The target was an archaeal HTH arsR-type domain-containing protein.

Target sequence: MLVDVLGKNPEVRILDHFLLHEDFEYTKSEIAKYAGISRATVYEKLPAILSNGLLVESKKIGKIVLYRLNLENPVVKELRALNFQIARNMAEVATGHIEPTIKKVSASSGVGVPA

Starting antibody Fv, numbered sequentially along each chain: VH: QVQLVQSGAEVKKPGSSVKVSCKASGGSFSRSNIGWVRQAPGQGLEWVGSVRPLDDFTNYARKFQGRVTITADKSSNIAYMELTSLRFEDTAVYYCARKRYVRRRDGDILHPYVIDVWGQGTTVTVSS VL: QSALTQPPSASGSPGQSVTISCTGTYNGFLKYNSVSWYQQHAGKVPKLMIFEANKRPSGVPDRFSGSKSGNTASLTVSGLQAEDEADYYCSSSVGGFLLVVFGGGTKLTVL

A model of the two together, with the target as the first chain:
Amino acid sequence: MLVDVLGKNPEVRILDHFLLHEDFEYTKSEIAKYAGISRATVYEKLPAILSNGLLVESKKIGKIVLYRLNLENPVVKELRALNFQIARNMAEVATGHIEPTIKKVSASSGVGVPA
Amino acid sequence: QVQLVQSGAEVKKPGSSVKVSCKASGGSFSRSNIGWVRQAPGQGLEWVGSVRPLDDFTNYARKFQGRVTITADKSSNIAYMELTSLRFEDTAVYYCARKRYVRRRDGDILHPYVIDVWGQGTTVTVSS
Amino acid sequence: QSALTQPPSASGSPGQSVTISCTGTYNGFLKYNSVSWYQQHAGKVPKLMIFEANKRPSGVPDRFSGSKSGNTASLTVSGLQAEDEADYYCSSSVGGFLLVVFGGGTKLTVL
């Protein structure tokens, strides 16, 4: 997924979730829950994502606004393609169709911080 | 309601090609992903590939890359799967399938629903 | 070979509970992926029983439940009934059908 390649910052977490569920619509509270970030972080980060046209308001049900991935945006189309290739690469490594070339790099990184 | 109706059974010789159709009715065709899954006799489900008609984005399982072409015709709401250079092991039932996530309101609660629809299957037999 | 491993068979008596496992071959494979479970009776098309690891579509009895922990998903059938005898497939998917991987399937026998 994008988080496995680009890191786990809030914007990547939000976009990665929508790319995995491209036909589904979410509230801000659900975005926070599923992206694993605080509601405050969603309120902070979502406006820029919307202004870049990566997500759109899909509809409003009562007071609740739903957001979805903007599939017509060319940047989103490229992110979909990238995310598919990342997922495909992970599946092919898991089945033994692609051997990771870095698998035999030094076995001791030694200095890990728990995630 | 949403339905997927597939073309009829086919008997093919090794080395030939087959093109299976999948007509969708109900729901949005262009924004759906139409997936293709096959099942050989007595075997499990195997993913072949998919298309999103909106932008013709396709993906194929590595096993079928180079032999499969999946397309969609938005004007007719028909998806197609063409498999070339047929082998005996391509004998299977080929399904098209469509999954769509929706939300339904019940008072102040938004409930997730999934609409998951499979075609009836198309038997492709490869024999000499 | 699939990126998802299931036991080839499972069995139970009427009224018992049976759990079918589905484990990613690659560590972390199921961490972010949507997991679904399909039931297939002999000669029939597959039917979606569980989506997003633990959610039931409308019309699926609540005796079917799902869970996911780490790299393993589970389907539990409680109050086992004769009609539950079928093949069960786990799957992992991205964006609907952008990429789908199926487990090898589990034949559930009701004794």

All structures and changes in binding described here were computed, not measured.

The first step changed N to F at VL position 33, in CDR-L1, where the asparagine had no steady target contact. Predicted binding improved. The new ring packed on target A87, and VL Y32 reached target M90, suggesting that this helical face rewarded more nonpolar contact. The design became the incumbent.

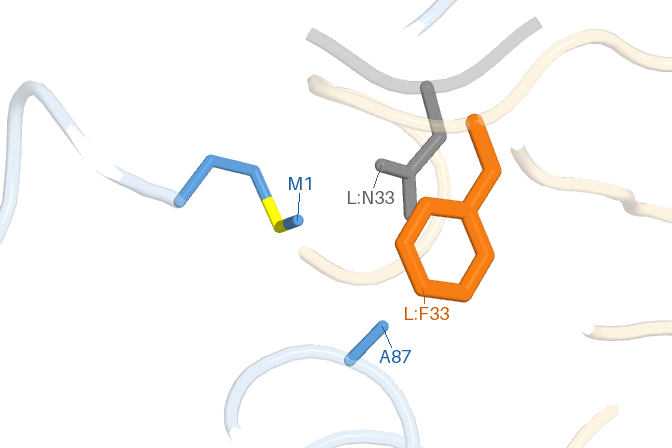
The change N to F at VL 33 is shown near target M1 and A87, with the old side chain gray, the new one orange and target residues blue. Each close-up shows one of several predicted models, with close polar atoms joined by dashes; the discussion ignores those that don't recur across predictions.

Step two combined P to S at VH position 112, which had no steady contact, with F back to N at VL position 33, which rested on target A87. The pair ranked lower and was dropped. Neither new residue held a contact, and VL F29 lost target A91. Removing the ring probably undid the earlier gain, though the serine may have contributed.

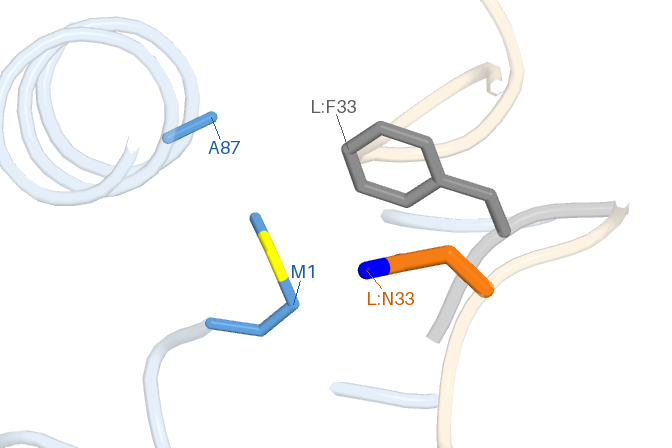
The change F to N at VL 33, with target M1 and A87.

Next came L to Y at VH position 54, which grazed target L71 and E72, and F to M at VL position 33, the A87 contact. Predicted affinity decreased, so the incumbent stayed. VH Y54 hydrogen-bonded to target E72, but VL M33 made no steady contact. A flexible chain may have been a poor substitute for the ring.

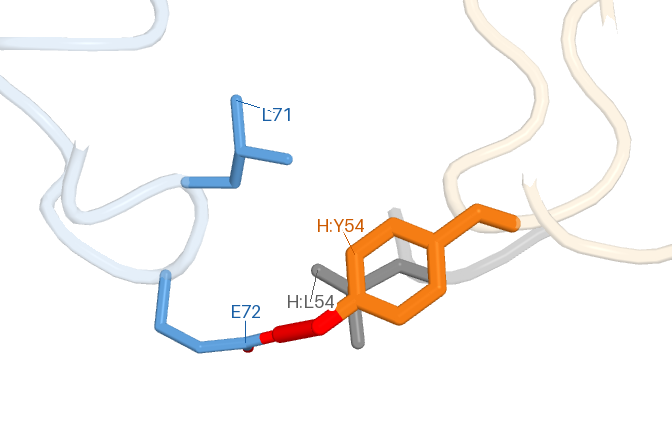
The change L to Y at VH 54, with target L71 and E72.

Step four changed L to R at VH position 54, again beside target L71 and E72, and G to K at VL position 96, which brushed target D23. This was predicted to be strongly deleterious and was discarded. The complex could not be modelled with confidence, so contacts could not explain the loss or assign it to either change.

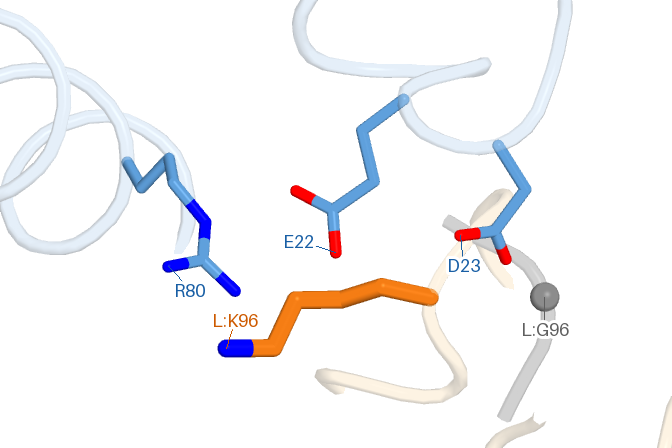
The change G to K at VL 96, with target E22, D23 and R80.

The same glycine near target D23 was then changed alone, G to R at VL position 96. The variant ranked below the incumbent. The arginine formed no salt bridge with target E22 or D23, while VL V94 lost target L20 and VL L99 lost target F84. Despite the nearby acids, a long side chain here probably disturbed CDR-L3.

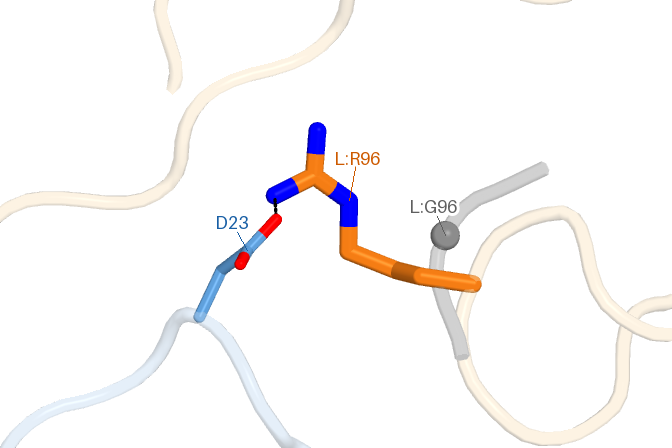
The change G to R at VL 96, with target D23 and the old binder overlaid on the new pose.

Step six made two changes in CDR-H2: F to Y at VH position 57, which lay against target R80 and A81, and N to Y at VH position 59, which lay against target F84. Together they were computed to be unfavorable and were not kept. VH Y59 retained F84 and hydrogen-bonded to R80, but VH Y57 packed only on A81. The neighboring tyrosines may have crowded this stretch of helix.

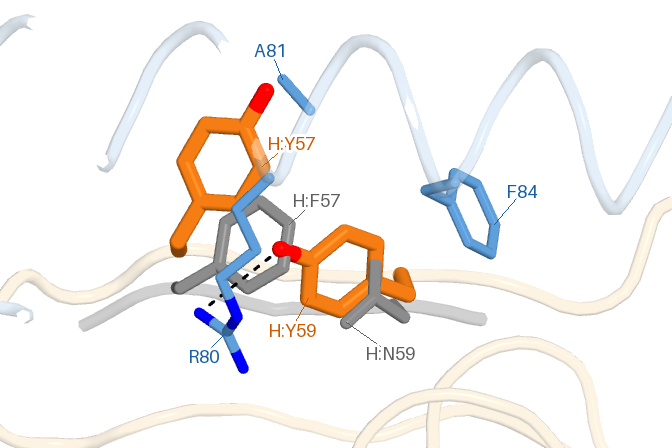
The changes F to Y at VH 57 and N to Y at VH 59, with target R80, A81 and F84.

In step seven, F to S at VL position 29 replaced a ring that covered target M90 and A91. Predicted binding was reduced, leaving the incumbent in place. The serine lost both contacts and the pose shifted, likely because so small and polar a residue could not cover that hydrophobic patch.

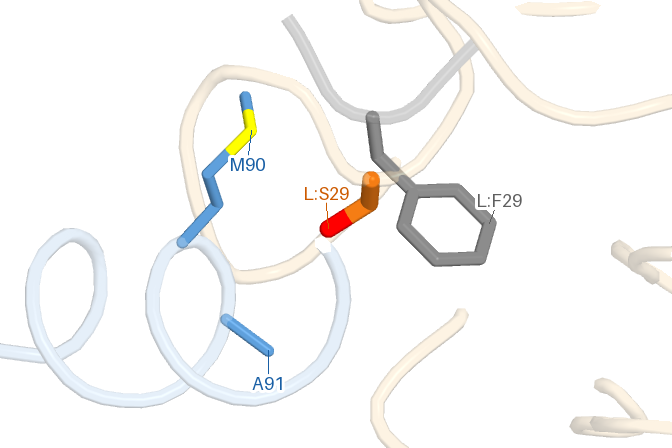
The change F to S at VL 29, with target M90 and A91.

Step eight paired R to Y at VH position 103 with F to Y at VL position 33. The arginine had engaged target E30, L66 and the E25 backbone, and the phenylalanine target A87. The pair was predicted to be neutral and was not adopted. VH Y103 kept the backbone hydrogen bond and packed on target F24, perhaps offsetting the lost E30 salt bridge. VL Y33 still met A87, suggesting that either ring could serve.

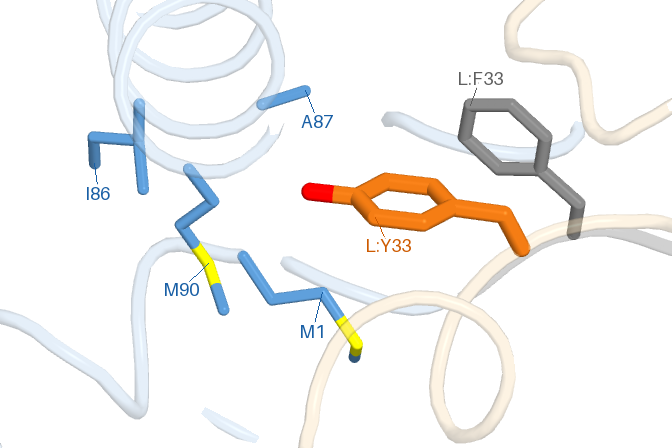
The change F to Y at VL 33, with target M1, I86, A87 and M90.

F to N at VH position 57 followed, replacing the ring on target R80 and A81. It was predicted to be deleterious, and the incumbent remained. The asparagine only skimmed R80, and VL F33 lost target A87. The phenylalanine's broad nonpolar face had probably helped seat the antibody on this helix.

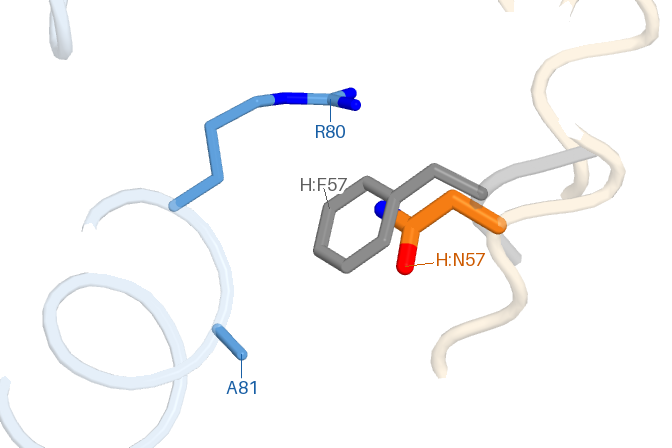
The change F to N at VH 57, with target R80 and A81.

Step ten changed N to R at VH position 33, a CDR-H1 residue in slight contact with target E22 and D23. Predicted affinity increased, making this the incumbent. The pose shifted: VH R103 gained target F24, VH R105 formed a salt bridge with target E30, and VL L99 reached target R88. The new arginine lay near the like-charged target R80, so the benefit may have come from this repositioning or from attraction to the acidic loop.

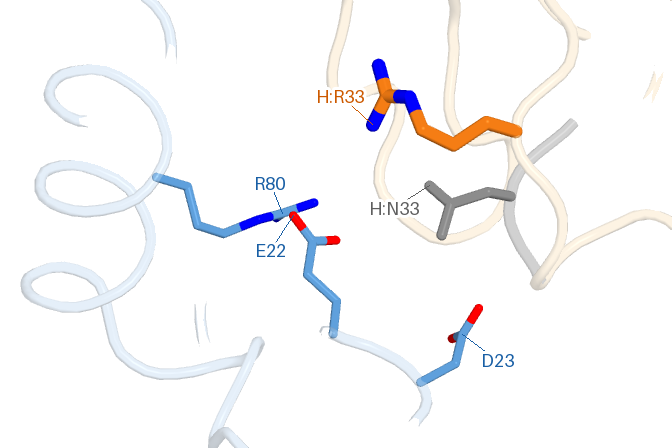
The change N to R at VH 33, with target E22, D23 and R80.

CDR-L3 then received V to I at VL position 94, which only grazed target M1, L20 and A87, and L to V at VL position 98, which packed on target F84. The design ranked higher and took over as incumbent. VL I94 packed against the residues the valine had grazed, and VL V98 kept F84. The extra methylene plausibly filled a hydrophobic gap, although neither change was tested alone.

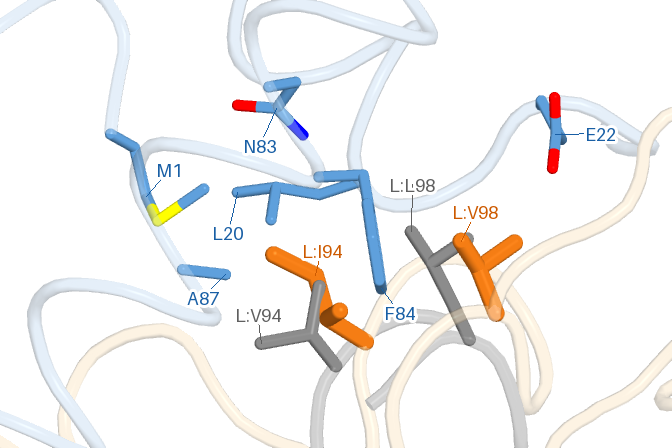
The changes V to I at VL 94 and L to V at VL 98, with target M1, L20, E22, N83, F84 and A87.

Step twelve changed R to F at VH position 105, which bonded to target E30 and the E25 backbone, and G to E at VL position 95, which brushed target L19, L20 and E22. Predicted binding was essentially unchanged, so the incumbent stood. In a shifted pose, VH F105 packed on target I61 and I64, and VL E95 met target H21, F24 and the L20 backbone. These gains apparently balanced the loss of the arginine's bonds and of VL V98 packing on target F84.

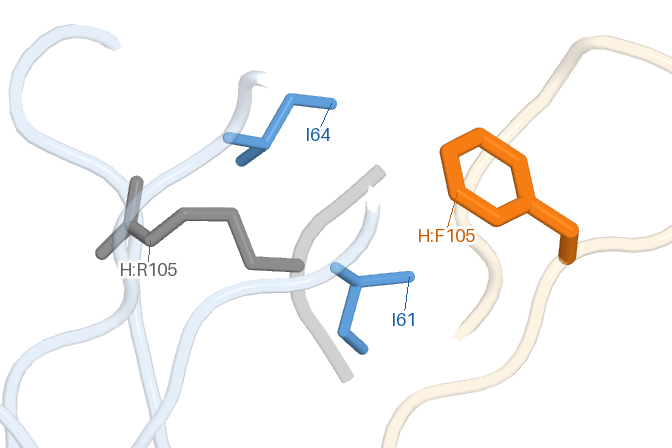
The change R to F at VH 105, with target I61 and I64 and the old binder overlaid on the new pose.

The next changes were R to L at VH position 52 and G to D at VL position 28. The arginine had formed a salt bridge with target D23 while lying near target R68 and R80; the glycine had no steady contact. The pair ranked about level with the incumbent and was set aside. VH L52 lightly touched target L71 and R80, and VL D28 made no steady contact. Relief of charge repulsion may have compensated for the missing salt bridge.

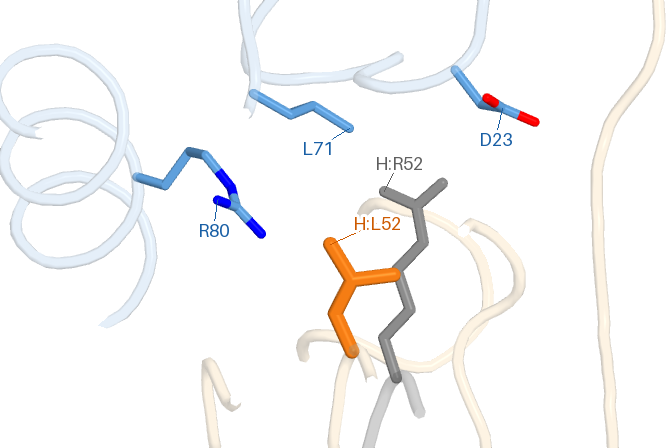
The change R to L at VH 52, with target D23, L71 and R80.

Step fourteen changed V to I at VH position 102 and L to M at VL position 30, neither in steady contact with the target. The pair was predicted to be beneficial and gave a new incumbent. VH I102 merely grazed target F24, and VL M30 still lacked a contact. Elsewhere, VL Q1, T25 and Y26 gained target H97, T95 and A91, respectively, so the effect was probably indirect, perhaps through loop shape.

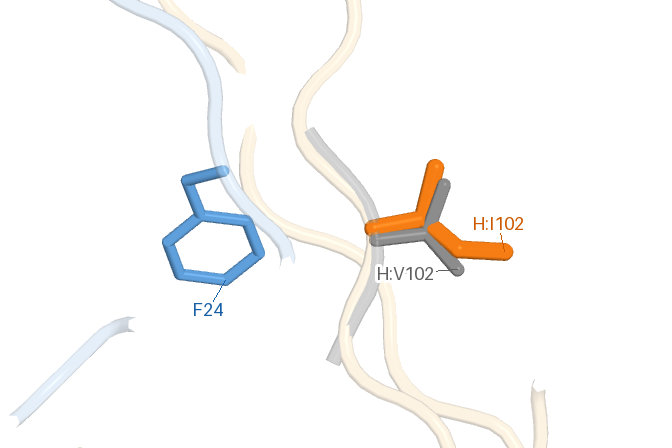
The change V to I at VH 102, with target F24.

F to Y at VL position 29 then added a hydroxyl to the ring resting on target A91. This was computed to be unfavorable and was not retained. The tyrosine kept A91, but VL Q1, T25 and Y26 lost target H97, T95 and M90, respectively. As with serine, a polar group seemed ill suited to this nonpolar spot.

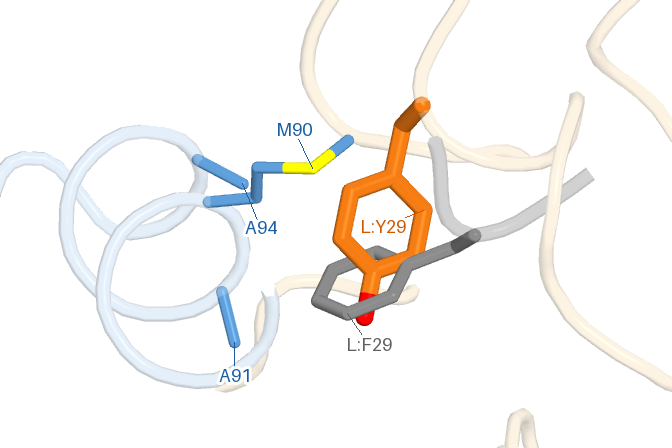
The change F to Y at VL 29, with target M90, A91 and A94 and the old binder overlaid on the new pose.

Step sixteen made N to Y at VH position 59, the contact with target F84, this time alone. Predicted affinity fell, and the incumbent held. The tyrosine kept F84 and hydrogen-bonded to target E22, yet the contacts VL had gained in step fourteen disappeared. The bulkier residue may have nudged VL away from the helix end, at a cost the new bond did not repay.

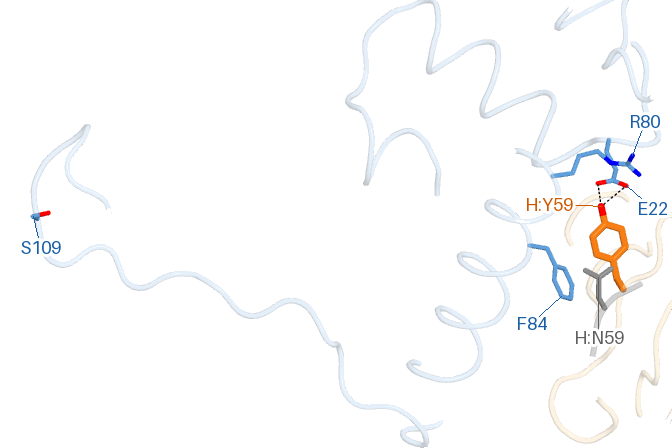
The change N to Y at VH 59, with target E22, R80, F84 and S109.

The best design came from step fourteen and ranked far above the start, with a confidently predicted interface. In VH it carried N to R at position 33 and V to I at 102. In VL it carried L to M at 30, N to F at 33, V to I at 94 and L to V at 98.

Final sequences: VH: QVQLVQSGAEVKKPGSSVKVSCKASGGSFSRSRIGWVRQAPGQGLEWVGSVRPLDDFTNYARKFQGRVTITADKSSNIAYMELTSLRFEDTAVYYCARKRYIRRRDGDILHPYVIDVWGQGTTVTVSS VL: QSALTQPPSASGSPGQSVTISCTGTYNGFMKYFSVSWYQQHAGKVPKLMIFEANKRPSGVPDRFSGSKSGNTASLTVSGLQAEDEADYYCSSSIGGFVLVVFGGGTKLTVL

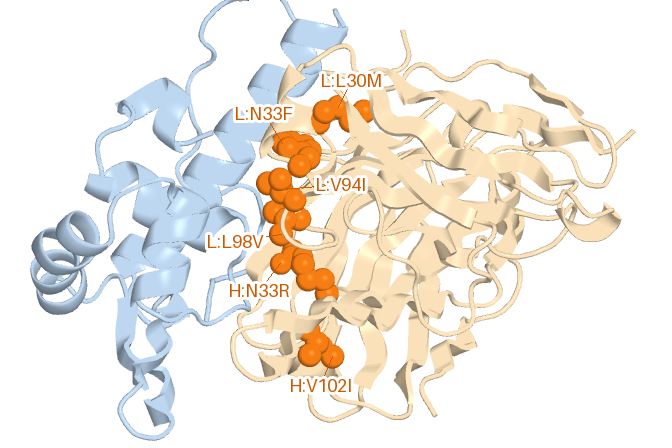
The final complex, with the target pale blue, the binder pale orange and side chains that differ from the start as orange spheres.

Overall, the predictions favored nonpolar coverage of the target helix running from R80 to T95. That meant phenylalanine at VH 57 on R80 and A81, an aromatic ring at VL 33 on A87, and phenylalanine at VL 29 on A91. Aliphatic residues at VL 94, 98 and 99 covered target L20, F84 and A87, alongside a compact asparagine at VH 59 on F84.

The target's acidic stretch from E22 to E30 was met by arginines. In the final model, VH R33 paired with E22, VH R52 with D23 and VH R105 with E30, though the latter two were each replaced in paired changes at no clear predicted cost. The predictions disfavored small polar replacements for the rings, tyrosine at VL 29 or VH 59, and long basic residues at VL 96. A new hydrogen bond was no guarantee of better predicted binding when packing was lost elsewhere.